# Mutating a nanobody against bacterial ribose 5-phosphate isomerase B

Target sequence: MKIAIGADHGGYRLKDELVPIIEALGHEIEDVGCSCEQSVDYPDYALPVCEMVTSGKADRGILICGTGIGMSIAANKYPGIRCALVHDMFSAKATREHNDTNVLAMGERVIGPGVAAEIVKIWLETPFSNADRHIGRVNKVMELEKRFTVHP

Starting nanobody binder, numbered sequentially along the chain: QVQLVESGGGLVQAGGSLRLSCAASGLTISRYPLGWFRQAPGKEREFVAAISRGGLTFYADSVKGRFTISRDNSKNTQYLQMNSLKPEDTAVYYCAASSRAKIFKAEYYDYWGQGTQVTVSS

Co-folded model of the target and the binder:
Amino acid sequence: MKIAIGADHGGYRLKDELVPIIEALGHEIEDVGCSCEQSVDYPDYALPVCEMVTSGKADRGILICGTGIGMSIAANKYPGIRCALVHDMFSAKATREHNDTNVLAMGERVIGPGVAAEIVKIWLETPFSNADRHIGRVNKVMELEKRFTVHP
Amino acid sequence: QVQLVESGGGLVQAGGSLRLSCAASGLTISRYPLGWFRQAPGKEREFVAAISRGGLTFYADSVKGRFTISRDNSKNTQYLQMNSLKPEDTAVYYCAASSRAKIFKAEYYDYWGQGTQVTVSS
């Protein structure tokens, strides 16, 4: 798959450890930054990842900041994104199987690189179940977004 | 000014071992992904081994189990231990360092050594 990845200054080190791991799993990766220690605004790095996912330039996205919370909030403002904040392996699998999440958010200050690598591996390997009940629930989630978004 | 200098190459018989060293100056190797590539005549440089900034190691399938990449941060030097050498391992070996996290292609690396010849005779 083609994976877009982004981080702010609080997450860039974990991003840089995950990039070669994701490549080793056989995925193409687009790293949108950041790559510096200087303070940056996390929504600026969420935006290009979300754009790549919704346009089809990437199959899935990964966003990292200090806690992952800001990235998950910012990404979920972008129409068509279903972003999961995930810090454990059970949730990594469940959010793919049940929620058809297309963006993953994590916090560098919350989990170590070993746990993060296992989460990413599971989240990238796990297909959506396509069970009718889950399709219906995801459609209802997307209808909430449609209700409150101005149509072009 | 960044310099990477390889040493330890030479002629060895099949089944033998060599240890390549790559001494760095002008950068701190612990802050960069590091790699080894090789180039046989008429071929493109191919990936051999890499070590991430955090210490994770990666190998080409053709060398896995025979080669070991390592680094010594106190000496600002990376190493490639090559065991059970085969004639197919004959090439110029290059050490490299990257300013990005991607490691599996030569185009990702910004700093290169001059190369050291490894020749494995049958």

All structures and changes in binding described here are computed predictions, not measurements.

## Y108E

Q: Binder Y108, in CDR3, only grazes target E23. What does glutamate do here?

A: The mutation is predicted to be roughly neutral, so the starting design remains the parent, the best so far. E108 makes no lasting contact, and binder I103 loses its backbone hydrogen bond to target E23, suggesting that bond is dispensable.

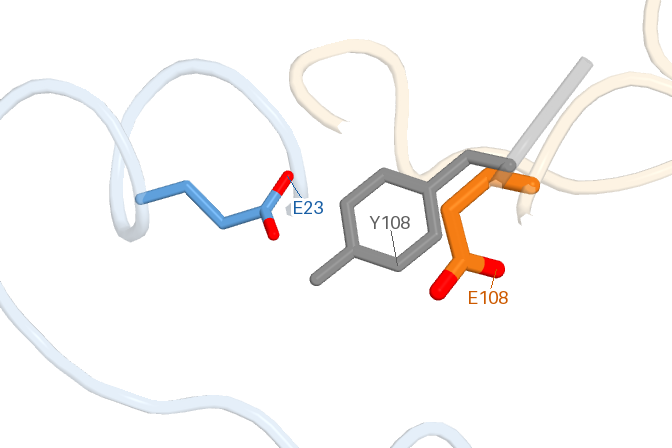
Y108E beside target E23, with the old side chain gray, the new one orange and the target blue. In every panel, a dashed line is a polar contact in that particular model; the description keeps to bonds found in a majority of the models.

## L56I + R100G

Q: Binder L56, in CDR2, rests against target I21, while R100, in CDR3, has no steady partner. What if both change?

A: The pair is predicted to be beneficial and is carried forward. I56 just brushes target E17 and I21, G100 has no steady partner either, and binder K102 stops packing against target V19. These contacts do not explain the gain.

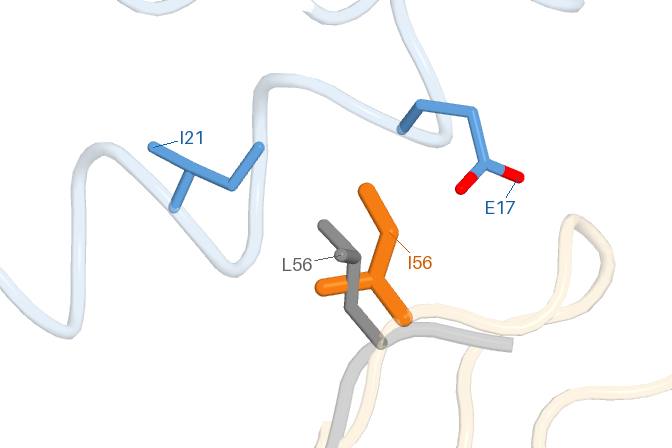
L56I with target E17 and I21.

## S52V

Q: Binder S52, in CDR2, hydrogen-bonds to target E17. How does valine compare?

A: Valine is predicted to be strongly deleterious, and the parent stays. The mutant cannot be placed reliably on the target, plausibly because valine has no hydroxyl to offer the carboxylate.

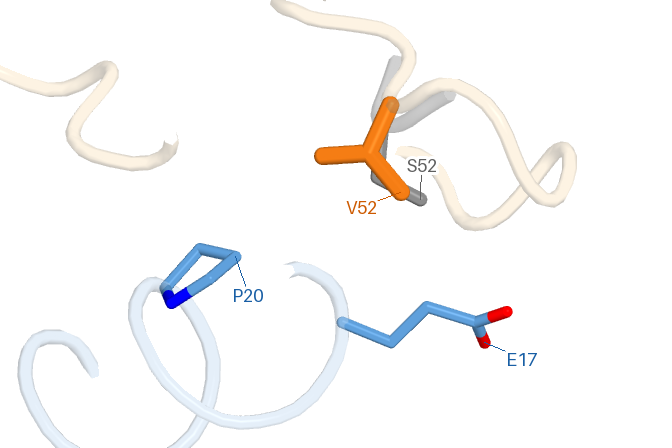
S52V with target E17 and P20.

## F58L

Q: Binder F58, in CDR2, lies against target P20, I21 and A24, a nonpolar patch of helix. What happens with leucine?

A: The predicted effect is strongly deleterious, so F58 is kept. No dependable binding arrangement emerges. Leucine is also hydrophobic, but probably cannot cover the patch as the broad ring does.

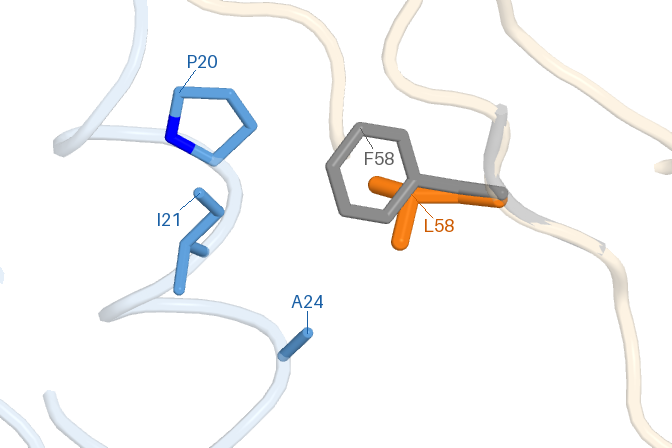
F58L laid onto the parent's pose, with target P20, I21 and A24.

## G54R + F58I

Q: The backbone of binder G54, in CDR2, hydrogen-bonds to target E17, and binder F58 covers target P20, I21 and A24. How do arginine and isoleucine fare?

A: Together they are predicted to be strongly deleterious, and neither is kept. The binder's placement becomes uncertain. Crowding at 54 or loss of the ring could each be responsible.

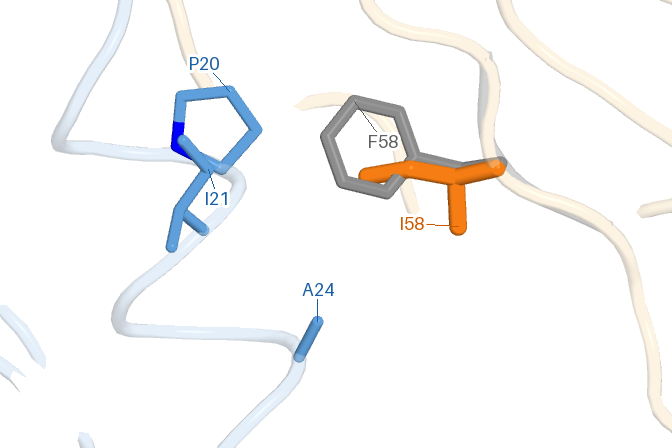
F58I laid onto the parent's pose, with target P20, I21 and A24.

## F104Y

Q: Binder F104, in CDR3, sits against target P20, E23 and A24. What does adding a hydroxyl do?

A: This mutation is predicted to be strongly deleterious, so the parent stands. The modelled complex is unreliable, but the hydroxyl may lack room or a hydrogen-bond partner against the helix.

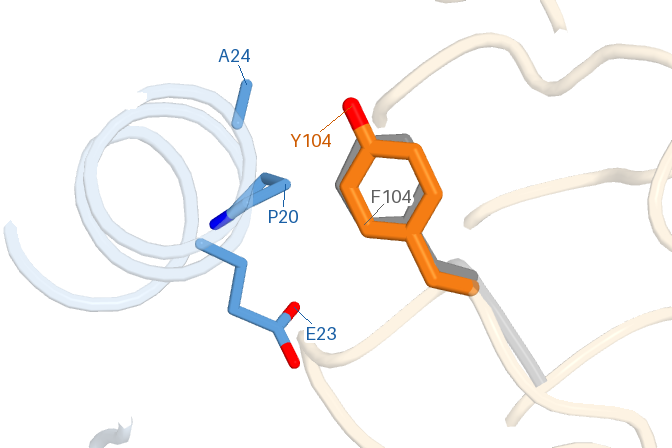
F104Y with target P20, E23 and A24.

## S52E

Q: What if binder S52, hydrogen-bonded to target E17, becomes glutamate?

A: Serine stays, because glutamate is predicted to be strongly deleterious. No clear binding mode appears. A longer, negatively charged side chain would likely repel target E17 as well as forfeit the bond.

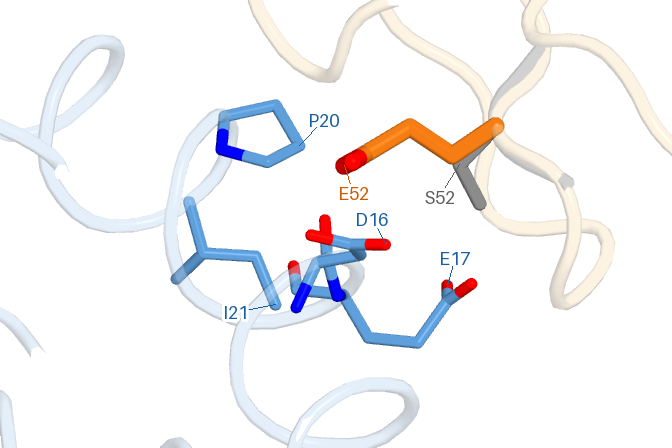
S52E laid onto the parent's pose, with target D16, E17, P20 and I21.

## R53Q

Q: Binder R53, in CDR2, forms a salt bridge with target D16 in the starting design, but only skims target Y12, D16 and E17 in the parent. What does glutamine change?

A: It is predicted to be deleterious and is dropped. Q53 retains just a light touch on target E17. Arginine's positive charge may help near these acidic residues even without close contact.

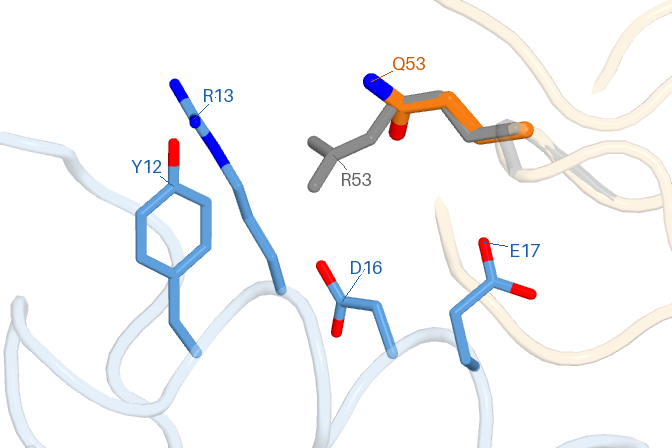
R53Q with target Y12, R13, D16 and E17.

## G54E

Q: Binder G54 hydrogen-bonds to target E17 through its backbone. How does glutamate fare there?

A: The prediction is strongly deleterious, and glycine remains. The mutant has no trustworthy position on the target. The new acid may repel target E17, or the loop may need a backbone shape that favors glycine.

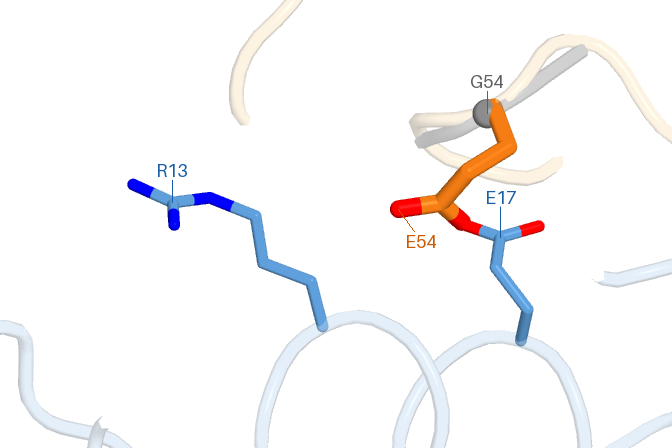
G54E laid onto the parent's pose, with target R13 and E17.

## R53M

Q: Binder R53 lightly touches target Y12, D16 and E17. What about methionine, which is long but uncharged?

A: Methionine is predicted to be deleterious, leaving the parent unchanged. M53 does pack against target D16, yet packing apparently cannot replace the charge that both methionine and glutamine lack.

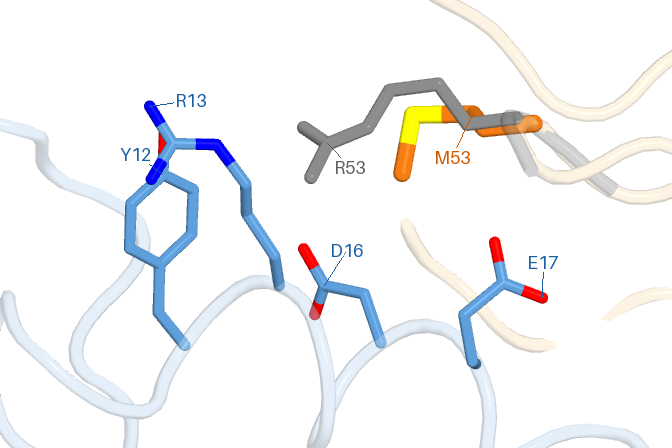
R53M with target Y12, R13, D16 and E17.

## A101S + K102P + Y108E

Q: In CDR3, binder A101 contacts target D16 and V19. Binder K102 lies against target E23 and I29 and hydrogen-bonds to the latter's backbone, while binder Y108 grazes target E23. What if all three change?

A: The combination is predicted to be strongly deleterious and is discarded. Its contacts cannot be assigned reliably. Since Y108E alone is roughly neutral in the starting design, suspicion falls on the other two. Proline would remove lysine's hydrogen bond and could distort the loop.

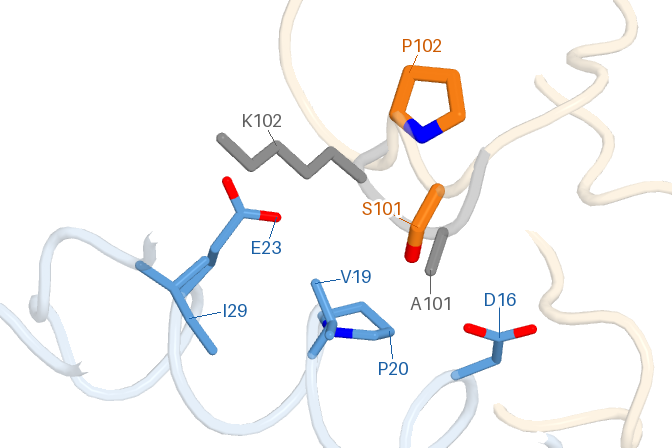
A101S + K102P laid onto the parent's pose, with target D16, V19, P20, E23 and I29.

## S98A

Q: Binder S98, in CDR3, has no regular contact with the target. What does removing its hydroxyl do?

A: The mutation is predicted to be beneficial, and this mutant becomes the parent. A98 makes no regular contact either, so the interface offers no explanation. An effect on loop shape is possible.

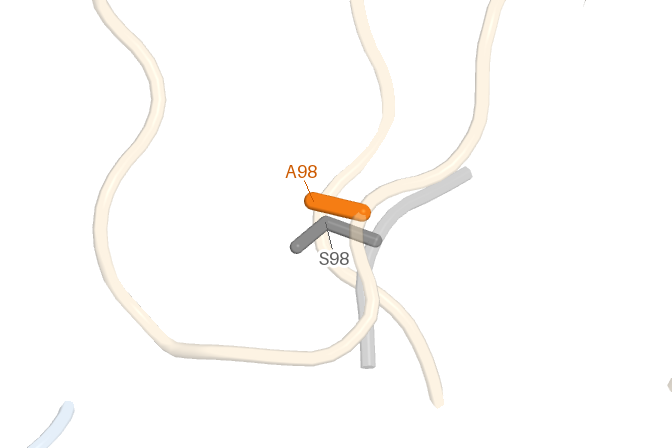
S98A, with no target residue close enough to draw.

## I103N

Q: Binder I103, in CDR3, leans on target P20. How does asparagine compare?

A: Asparagine is predicted to be strongly deleterious, so I103 is retained. No convincing complex forms in the prediction. A polar amide is probably a poor partner for proline's nonpolar ring.

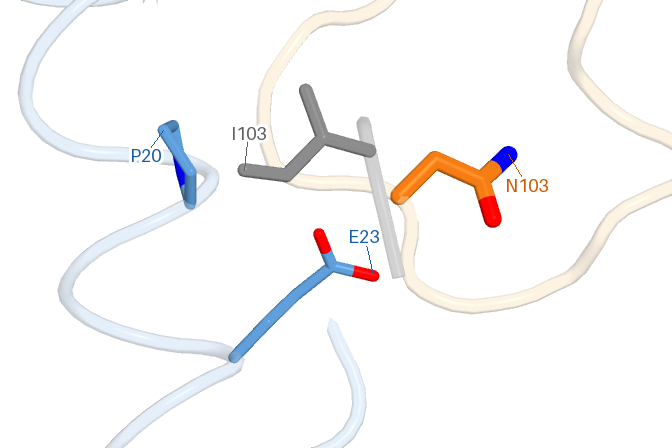
I103N laid onto the parent's pose, with target P20 and E23.

## S52T

Q: Binder S52 hydrogen-bonds to target E17. What happens with threonine?

A: Predicted to be beneficial, threonine joins the parent. T52 keeps the bond to target E17. Valine has a similar shape but fares far worse, which points to the hydroxyl as the key feature. Threonine's extra methyl may help hold it in position.

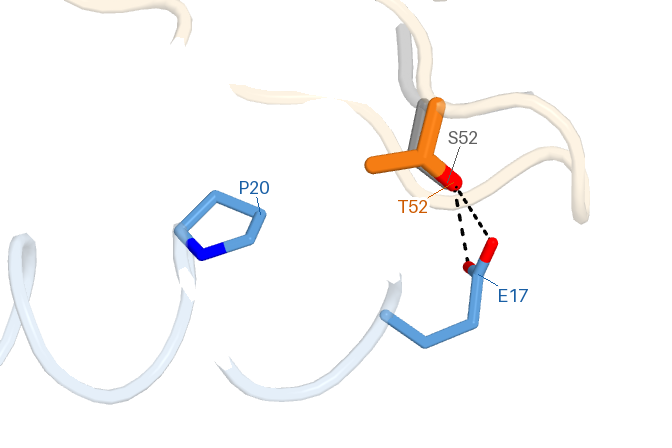
S52T with target E17 and P20.

## R31D + A101G + A106P

Q: Binder A101 rests against target D16 and V19, while binder R31 (CDR1) and A106 (CDR3) lack steady contacts. What does mutating them together do?

A: The trio is predicted to be beneficial and gives a new parent. G101 makes a backbone hydrogen bond to target D16, while binder D31 and P106 remain unengaged. Binder K102 gains a salt bridge with target E23, and binder F104 loses its packing on target A24. Glycine may let the loop settle differently, but no single mutation can be credited.

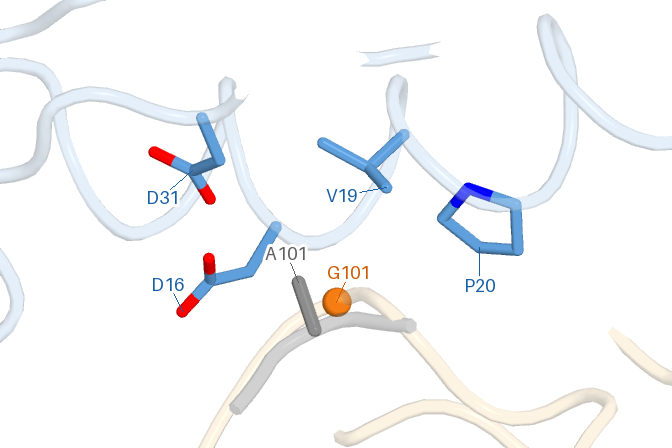
A101G with target D16, V19, P20 and D31.

## T52I + G54R + G100E

Q: Binder T52 and the G54 backbone both hydrogen-bond to target E17, and binder G100 brushes target D16. How does this triple mutant fare?

A: The set is predicted to be strongly deleterious, and the parent is kept. The binding geometry is unresolved. Losing the hydroxyl, crowding position 54 and placing an acid near target D16 could all contribute.

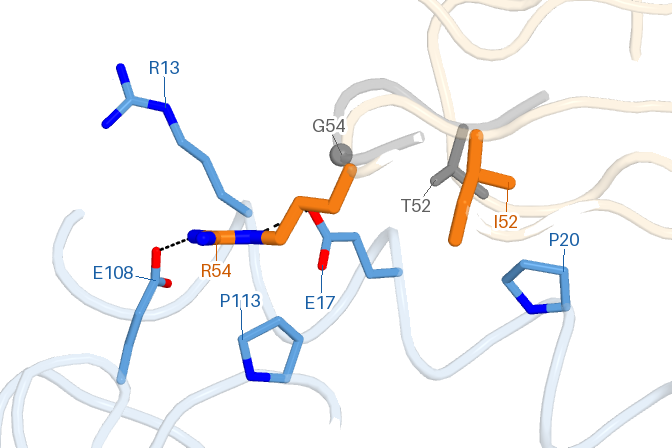
T52I + G54R with nearby target residues, including R13, E17 and P20.

## R53F + F58I + F104I

Q: Binder R53 now forms a salt bridge with target D16. Binder F58 covers target P20, I21 and A24, and binder F104 meets target P20 and E23. What follows from replacing all three?

A: The result is predicted to be strongly deleterious, so none is carried forward. No reliable arrangement is found. Losing the charge and both original rings is a likely cause, though their shares cannot be separated.

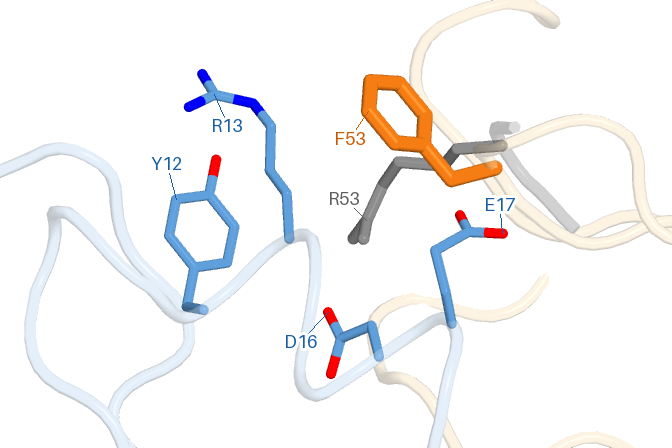
R53F laid onto the parent's pose, with target Y12, R13, D16 and E17.

## The resulting design

The best design carries R31D + S52T + L56I + S98A + R100G + A101G + A106P. Together these are predicted to be strongly beneficial relative to the start, and the interface is modelled with confidence.

Final sequence: QVQLVESGGGLVQAGGSLRLSCAASGLTISDYPLGWFRQAPGKEREFVAAITRGGITFYADSVKGRFTISRDNSKNTQYLQMNSLKPEDTAVYYCAAASGGKIFKPEYYDYWGQGTQVTVSS

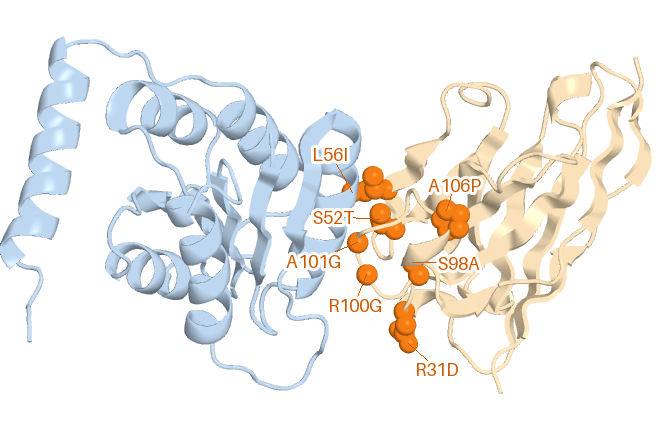
The final complex, with the target pale blue, the binder pale orange and side chains that differ from the start as orange spheres.

## What this target wants from a binder

The predictions favor a binder that matches both the acidic and the nonpolar parts of a helical surface. For target E17, they favor a small hydroxyl side chain at binder position 52, preferably threonine, and glycine at 54. Target D16 pairs with a positive arginine at 53 and the backbone of binder G101. Lysine at 102 reaches both target E23 and the backbone of target I29, in a strand.

Around target P20, the predictions favor hydrophobic binder residues: phenylalanine at 58 and 104, and isoleucine at 103. Changes without direct contact, such as S98A, can also help.

They disfavor acids at 52 or 54, losing the hydroxyl at 52 or the charge at 53, replacing the ring at 58 with a smaller aliphatic group, and adding polarity at 103 or 104.